User: The site on this target sets a mixed problem: arginines and lysines call for negative charge, while greasy patches and aromatic rings between them call for nonpolar side chains that fit. The target is a LysR-family helix-turn-helix regulator from Pseudomonadota, and the binder is a minibinder of 81 residues.

Target sequence: MDTLATLHLLIDITDTGSFSAAARLRGKATSTVTLALQQLENEVGVRLVTRSTRRLALTHEGDLLLAGARRMLDAWEATLGEIAQDGVLQGPIRIAASNDFGRNSLLPLIDRFMLLHPGVKIGLVLSDSLENLLEQQLDIAVRSGPLQDSNLKARLLVRGRHLVCAAPSYWREHGKPRHPSELASHNCLVLTRHSAPLSAWPFVVDGKRTPVKVGGDRNASDGAVLRQWAIGGKGVMLKNEWDIRAELADGRLETALEDFVSSHIDLYAVYPKENPSRRAMAFIDYLSDNLRACNPGCSGSA

Starting binder sequence: SNIELADKLVRRINELFPDLEFYTHEDEQGVILKRIKEDEVDYFPASELEKFFREYPSEDDFDSEDVVRDFLRRFEEVVGR

Computed backbone of the complex, before any changes:
């Protein structure tokens, strides 16, 4: 039995919902597909598909094998991509990024990368909560903070800082704070992670780290929502510089407390220390070169 | 506090070894130090930094160049694993 070919057929059967449709997709007789599935069921010792439905349905064992089959075929394609030494990048890259950065900055970069390397397949996961890079089988996480995991490495993509900002109309109505402690009298738009508000905004006052607890009438788990509220004049937000450069340049947002914010809130690519794929490293290199071209100061003094 | 000790240590590294680029970072897992070298980022984990600060619990300890060099040696051992 050709196990990889049979796993492909299981996926085709599942995706199309019928043996005959899967057979047509592969240019095979329906009996060939049915026999291949039966052989797979004999090999694993259980039924994978129910016989009693008008539509084909997986048993719970079939669901388990399907999930495993997808992982095994992805690993096989990734391995073949690593073996191919002709300079042609092929195979999957699974990437995680924040919601705001992923939607607003990363998508056009992915599109351009895939024009240069049409054999690459991209899987993108967007989340403002970084949890389990290795458990989610990610190749790359693009994020503003490091992960303290000895099995991971990080590459600096672009330098940045936090900015306190609001719409000009908000500042006209409420005034700009001159000291971080004055944020207590402002409507602060707070990001939530793991269902908890990140209410302690980091500042430096007289050379000393001085976190300030902030609050307001709104919070969200998606930084892009906070940005829209801030543009709409609804309050003050703390945001990474590289997420809001367009709004700063055209005046939809204005900063405050510039002398008090922390520096070196940089963007990183985080990836497995052991055996990072050639495709993943090529994408990281591409991001490094092209993010600096897209940000303020991309053509800076360096 | 660990953040204050880390800030002092980083400042001392920058004073004694201006070619090195170190920064303090704090996240949910604790205080770490990071080094940037040719866009490669290496970390000294919070658990290792806590061990170091248990041995050298005062900011004044970092006035000693020998203590700063001991930290840098440990940093390289951790990164080299």
């Amino acid at each position: 039995m050709d196990t990889l070919a049979t796993l492909h057929l299981l996926i085709d059967i599942t995706d199309t919902g019928s043996f005959s449709a899967a057979a047509r997709l592969r240019g095979k007789a329906t009996s060939t597909v049915t026999l291949a599935l039966q052989q797979l069921e004999n090999e694993v010792g259980v039924r994978l598909v129910t016989r009693s439905t008008r539509r084909l349905a997986l048993t719970h064992e079939g669901d388990l094998l399907l999930a495993g089959a997808r992982r095994m075929l992805d690993a096989w394609e990734a391995t073949l991509g690593e073996i191919a030494q002709d300079g042609v990048l092929q195979g999957p890259i699974r990437i995680a990024a924040s919601n705001d950065f992923g939607r607003n900055s990363l998508l056009p970069l992915i599109d351009r990368f895939m024009l240069l390397h049409p054999g690459v397949k991209i899987g993108l996961v967007l989340s403002d909560s970084l949890e389990n890079l290795l458990e989610q089988q990610l190749d790359i996480a693009v994020r503003s903070g490091p992960l303290q995991d000895s099995n991971l490495k990080a590459r600096l993509l672009v330098r940045g800082r936090h900015l306190v900002c609001a719409a000009p109309s908000y500042w006209r109505e409420h005034g700009k704070p001159r000291h971080p402690s004055e944020l207590a009298s402002h409507n602060c738009l707070v990001l939530t992670r793991h269902s908890a508000p990140l209410s302690a905004w980091p500042f430096v006052v007289d050379g000393k780290r001085t976190p300030v607890k902030v609050g307001g009438d709104r919070n969200a788990s998606d930084g892009a929502v906070l940005r829209q509220w801030a543009i709409g004049g609804k309050g003050v937000m703390l945001k990474n510089e590289w997420d809001i450069r367009a709004e700063l340049a055209d005046g939809r947002l204005e900063t405050a407390l510039e002398d008090f914010v922390s520096s070196h809130i940089d963007l990183y690519a985080v990836y497995p220390k052991e055996n990072p794929s050639r495709r993943a490293m090529a994408f990281i290199d591409y991001l490094s070169d092209n993010l600096r071209a897209c940000n303020p100061g991309c053509s800076g003094s360096a | 506090s660990n953040i204050e000790l880390a800030d002092k240590l980083v400042r001392r590294i920058n004073e004694l070894f201006p070619d090195l680029e170190f920064y303090t970072h704090e996240d949910e897992q604790g205080v770490i130090l990071k080094r940037i070298k040719e866009d490669e980022v290496d970390y000294f984990p919070a658990s290792e930094l806590e061990k170091f600060f248990r041995e050298y619990p005062s900011e004044d300890d970092f006035d000693s160049e020998d203590v700063v060099r001991d930290f840098l040696r440990r940093f390289e051992e951790v990164v080299g694993r």

How does the starting design meet that site?

Advisor: Its strands do most of the work. Binder E21 pairs with the target's R159, D39 with R292, E40 with K153, and, from helix 1, D7 with R209. Binder I36 packs on the target's L156, and V41 lies along A154, R155, L156 and Y268. Binder Y23, H25, I32, K34 and Y43 cover H264, P146, Q148 and Y268. Structures and binding effects here are all computed; they are plausible, but nobody has measured them.

User: Take that start as the reference. What do Y23I and H25F do together on strand 1?

Advisor: Y23I with H25F is predicted to impair binding, so the reference stays. Y23 packs on the target's H264 and H25 on P146. The model doesn't settle how the changed binder sits, so no new contacts can be read. They can't explain the result or say which swap matters.

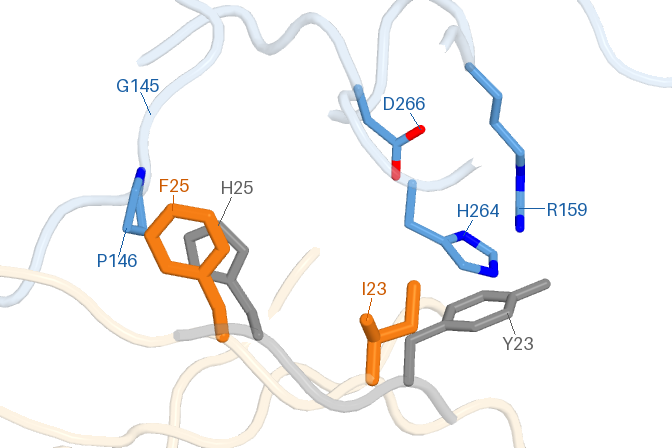
Y23I and H25F near the target's P146, R159 and H264, with old side chains gray, new ones orange and target residues blue. Here and below, any dashes link polar atoms that lie close in one sampled model; the description keeps to bonds found in a majority of the models.

User: What about R11E on helix 1 with Y43V on strand 3?

Advisor: With R11E and Y43V, the modelled interface improves, and both swaps carry forward into the reference. Residue 11 has no steady target contact before or after. Y43 packs on the target's P146 and A154; V43 keeps P146 and trades A154 for Q148. P45 now reaches Q148 too, though E40 loses its salt bridge with K153. A small greasy side chain may suit this spot better than a bulky ring, but R11E isn't tested separately.

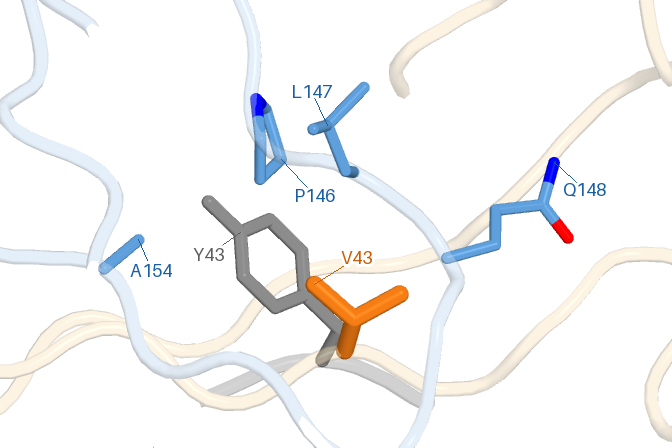
Y43V beside the target's P146, Q148 and A154.

User: Now E21N on strand 1 and D39F in the loop before strand 3?

Advisor: E21N with D39F is predicted to weaken binding greatly, and neither is kept. E21 forms a salt bridge with the target's R159. D39 forms one with R292 and also pairs with L156 backbone to backbone. The new arrangement is too uncertain to read. The likely cost is charge: both replacements are neutral where the reference sets an acid against an arginine.

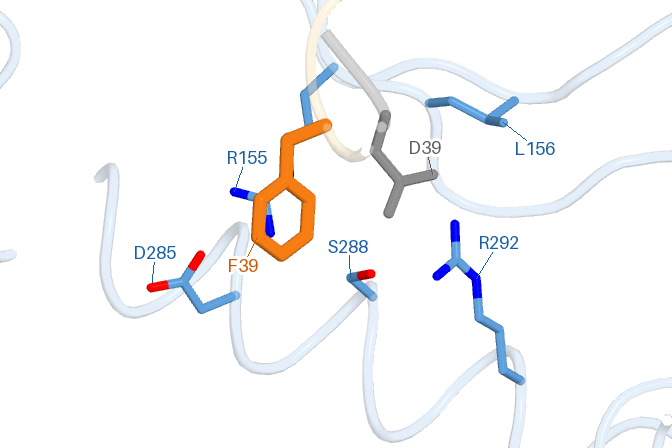
D39F laid onto the earlier design's pose, near the target's R155, L156 and R292.

User: And D27N in the loop after strand 1, with I36T on strand 2?

Advisor: D27N plus I36T makes the modelled interface deteriorate sharply, so the reference is unchanged. D27 hydrogen-bonds to the target's Q148, and I36 packs on L156. Again the prediction gives no dependable view of the replacements. Threonine is smaller and more polar than isoleucine, so it probably offers L156 less greasy surface, but D27N may also contribute.

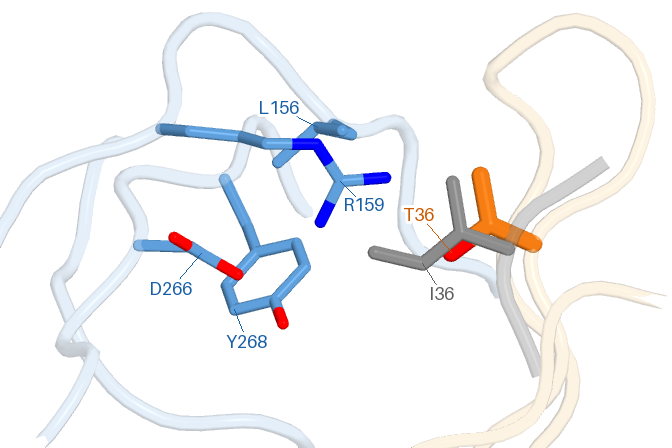
I36T near the target's L156, R159 and Y268.

User: What happens with A46H on helix 2 and R81E at the chain's end?

Advisor: A46H and R81E together leave predicted binding about the same, and the reference stays as it is. The backbone of residue 46 keeps its hydrogen bond to the target's Q148, and the histidine side chain adds another. Q29 gains one to Q148 as well. At residue 81, the backbone hydrogen bond to K273 disappears. Gains and losses may simply offset each other.

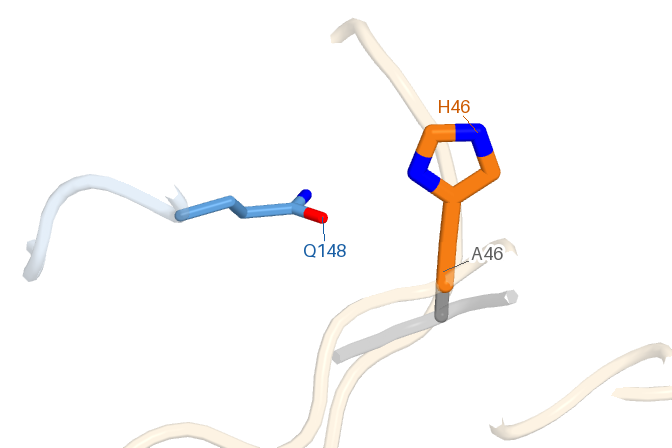
A46H beside the target's Q148.

User: How about I36F on strand 2 with D39E in the loop that follows?

Advisor: I36F with D39E is predicted to impair binding severely; neither goes forward. Yet the contacts look richer. F36 still packs on the target's L156 and adds Y268. E39 keeps the R292 salt bridge and the backbone pairing with L156, then adds a salt bridge with R155 and a hydrogen bond to S288. Nearby, K34 shifts its packing from Y268 to P146. The contact list doesn't explain the loss; the extra bulk of both side chains is one possible cause.

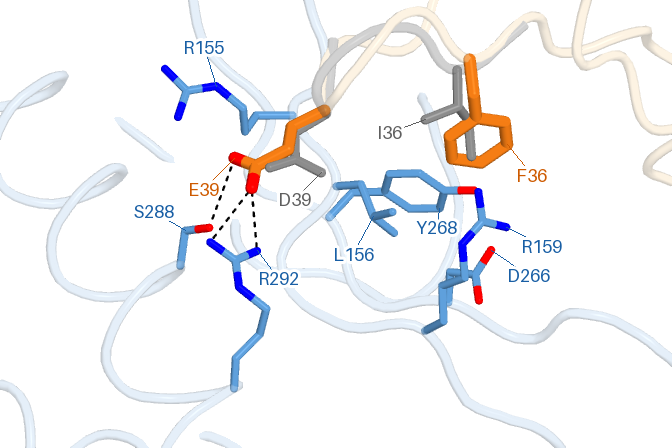
I36F and D39E near the target's R155, L156, Y268 and R292.

User: And Q29H in the loop with V41I on strand 3?

Advisor: For Q29H and V41I, the prediction is much weaker binding, so the reference holds. Residue 29 has only a marginal touch on the target's Q148 either way. I41 keeps its backbone pairing with A154 and its packing on A154 and Y268, but leaves R155 and L156. Elsewhere, I36 comes off L156, while P45 and the backbone of A46 lose Q148. Isoleucine's added size may disturb a close fit, though the swaps aren't separated.

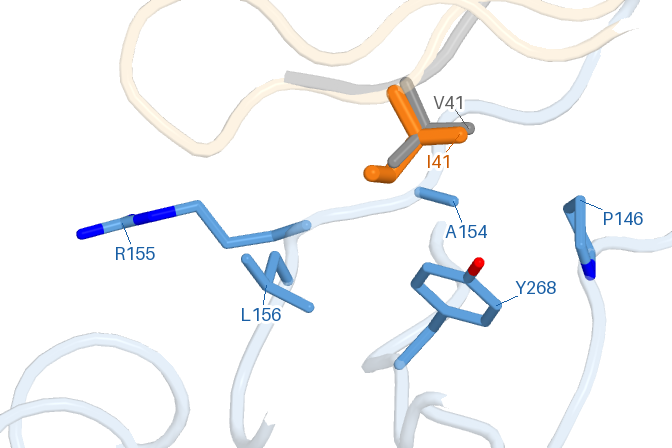
V41I along the target's A154, R155, L156 and Y268.

User: What does I32A on strand 2 do alone?

Advisor: I32A is predicted to improve binding, and it joins R11E and Y43V in the reference. A32 still packs on the target's Q148, as I32 did. Around it, H25 now packs on G145, and D27 and Q29 pack on Q148, while P45 lets go of Q148. The smaller side chain may leave room for those neighbors to settle closer.

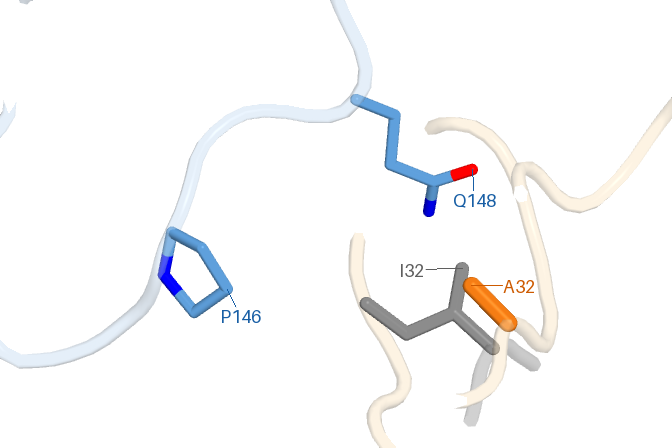
I32A beside the target's P146 and Q148.

User: With A32 in place, what about A32Q and D39E?

Advisor: A32Q with D39E causes a large predicted loss, so A32 and D39 remain. Q32 still packs on the target's Q148, and E39 retains both the R292 salt bridge and the backbone pairing with L156. The changes are nearby: H25 leaves G145 and D27 loses all contact with Q148, while Q29 gains a hydrogen bond to Q148 and P45 packs there. A longer side chain at 32 may crowd D27, but D39E could share the blame.

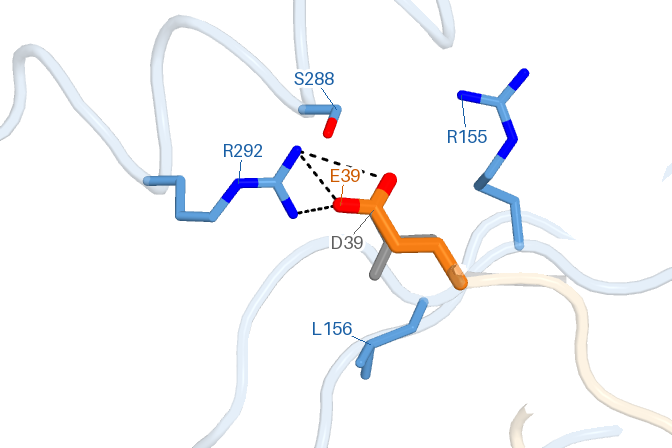
D39E near the target's R155, L156, S288 and R292.

User: Y23I returns, this time with K34L on strand 2. What then?

Advisor: Y23I with K34L is predicted to strengthen binding, and both enter the reference. Y23 hydrogen-bonds to the target's R159 and packs on H264; I23 keeps only the packing. K34 packs on P146 and Y268 and hydrogen-bonds to Y268; L34 keeps just P146. The backbone of V41 gains a hydrogen bond to K153, while E40 loses a salt bridge with R155. Greasy side chains may pay less than polar ones to be buried here. Y23I fared worse beside H25F, so its effect depends on company or background.

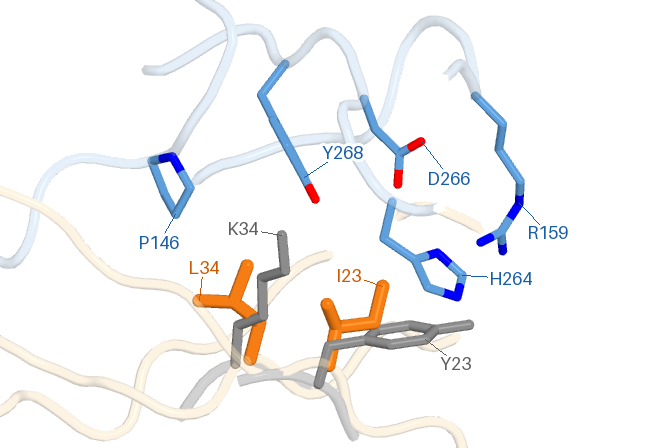
Y23I and K34L near the target's P146, R159, H264 and Y268.

User: What if I23R and I36L change that reference?

Advisor: I23R plus I36L is predicted to weaken binding, so both isoleucines stay. R23 packs on the target's H264, hydrogen-bonds to it and forms a salt bridge with D266, but it also sits near R159, a like charge. L36 still packs on L156. Meanwhile D39 loses its salt bridge with R292, and V41 its backbone hydrogen bond to K153. Repulsion between R23 and R159 may outweigh the new contacts.

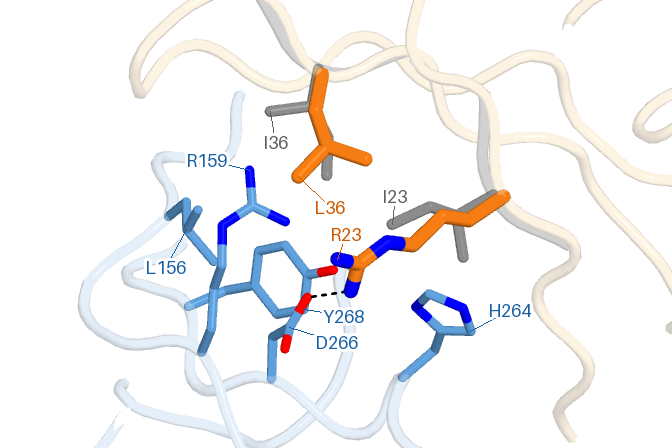
I23R and I36L near the target's L156, R159, H264 and D266.

User: And D7N on helix 1 with D42P on strand 3?

Advisor: With D7N and D42P, the modelled interface deteriorates badly, and the reference keeps both aspartates. D7 has a salt bridge with the target's R209 that N7 replaces with only a faint contact. D42's salt bridge with K153 vanishes. I3 leaves R209, I36 leaves L156, and V41 loses its backbone bond to K153; a new D39 salt bridge with R155 doesn't rescue the design. Losing two negative charges opposite basic residues is the likeliest cost.

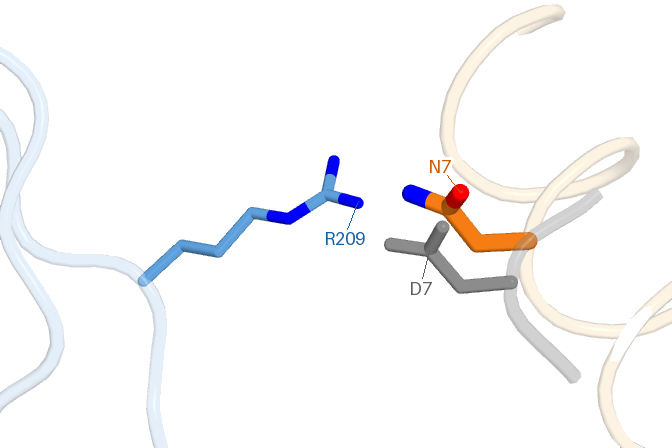
D7N beside the target's R209.

User: What do D27Q in the loop and E40W on strand 3 do?

Advisor: D27Q with E40W is predicted to impair binding, and neither is adopted. Q27 keeps a hydrogen bond to the target's Q148 and adds one to the backbone of P146, but no longer packs on Q148. W40 swaps E40's hydrogen bond to Y271 for packing on R155, Y271 and M281. L34 gains Y268, yet I23 loses H264, and Q29 and the backbone of G30 lose Q148. Removing two acids near a basic surface may hurt more than the added packing helps.

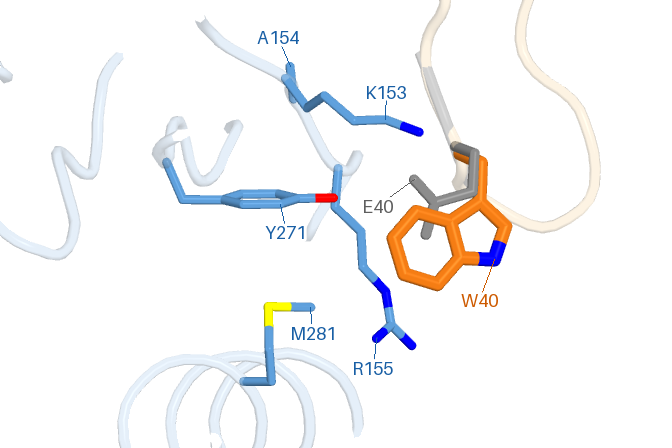
E40W near the target's K153, R155, Y271 and M281.

User: I36W, with nothing else changed?

Advisor: I36W alone is predicted to weaken binding greatly, so I36 stays. W36 packs on the target's L156, like I36, and adds Y268. But I23 comes off H264, and V41 loses both its packing on R155 and its backbone hydrogen bond to K153. The large ring probably displaces its neighbors, and here no second swap confuses the reading.

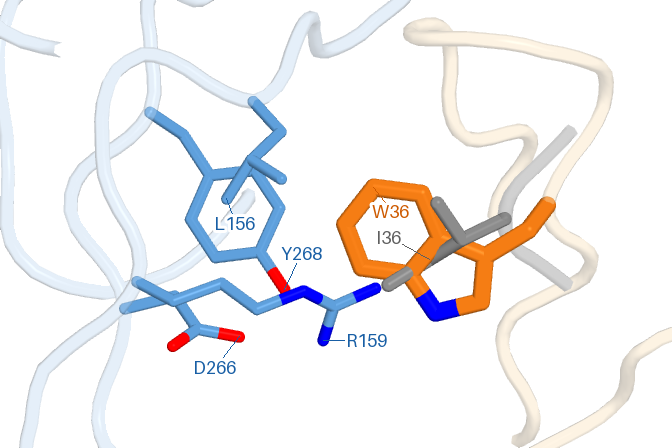
I36W near the target's L156, R159 and Y268.

User: And Q29G in the loop, also alone?

Advisor: Q29G leaves predicted binding essentially unchanged, and the reference keeps Q29. Its packing on the target's Q148 shrinks to a slight touch in G29. That contact probably contributes little.

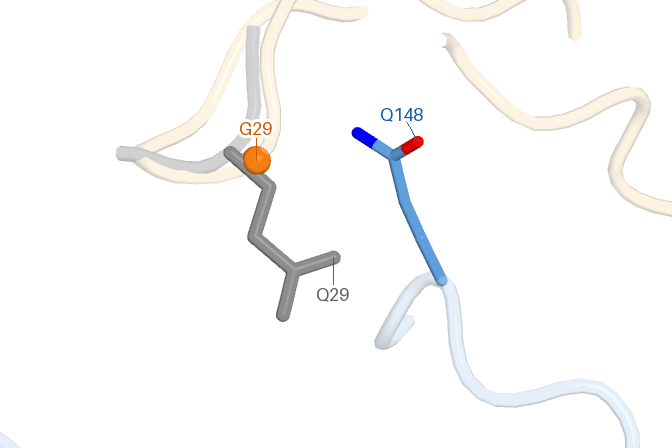
Q29G beside the target's Q148.

User: Which design stands as the overall best?

Advisor: The reference carrying R11E, Y23I, I32A, K34L and Y43V. It is predicted to bind far better than the start.

Final binder sequence: SNIELADKLVERINELFPDLEFITHEDEQGVALLRIKEDEVDVFPASELEKFFREYPSEDDFDSEDVVRDFLRRFEEVVGR

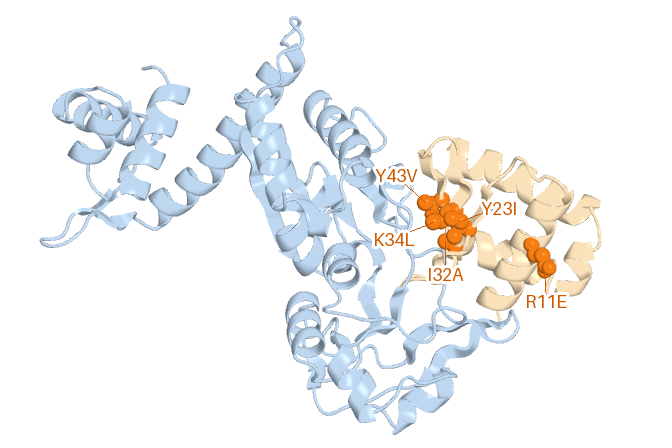
The whole final complex, target pale blue and binder pale orange, with side chains that differ from the start as orange spheres.

User: So what does this target want from a binder?

Advisor: The predictions favor acids facing its basic residues: D7 toward R209, E21 toward R159, D39 toward R292 and D42 toward K153. Designs that neutralize these lose, though always with paired swaps. Even D39E appears only in losing pairs, so keeping aspartate is the cautious choice.

Against L156, they favor isoleucine at 36. Threonine, phenylalanine and leucine all sit in losing pairs, and tryptophan loses alone. V41 also looks worth keeping, since its one replacement, isoleucine, comes in a losing pair.

Around P146, Q148 and H264, modest nonpolar side chains do well: A32 on its own evidence, V43, I23 and L34 within pairs. Avoid arginine at 23, near R159, and be wary of glutamine at 32. D27 is best left alone, while position 29 tolerates glycine and the A46H and R81E pair is neutral. Above all, extra contacts don't guarantee better predicted binding: a bulky side chain can gain one neighbor and cost several others.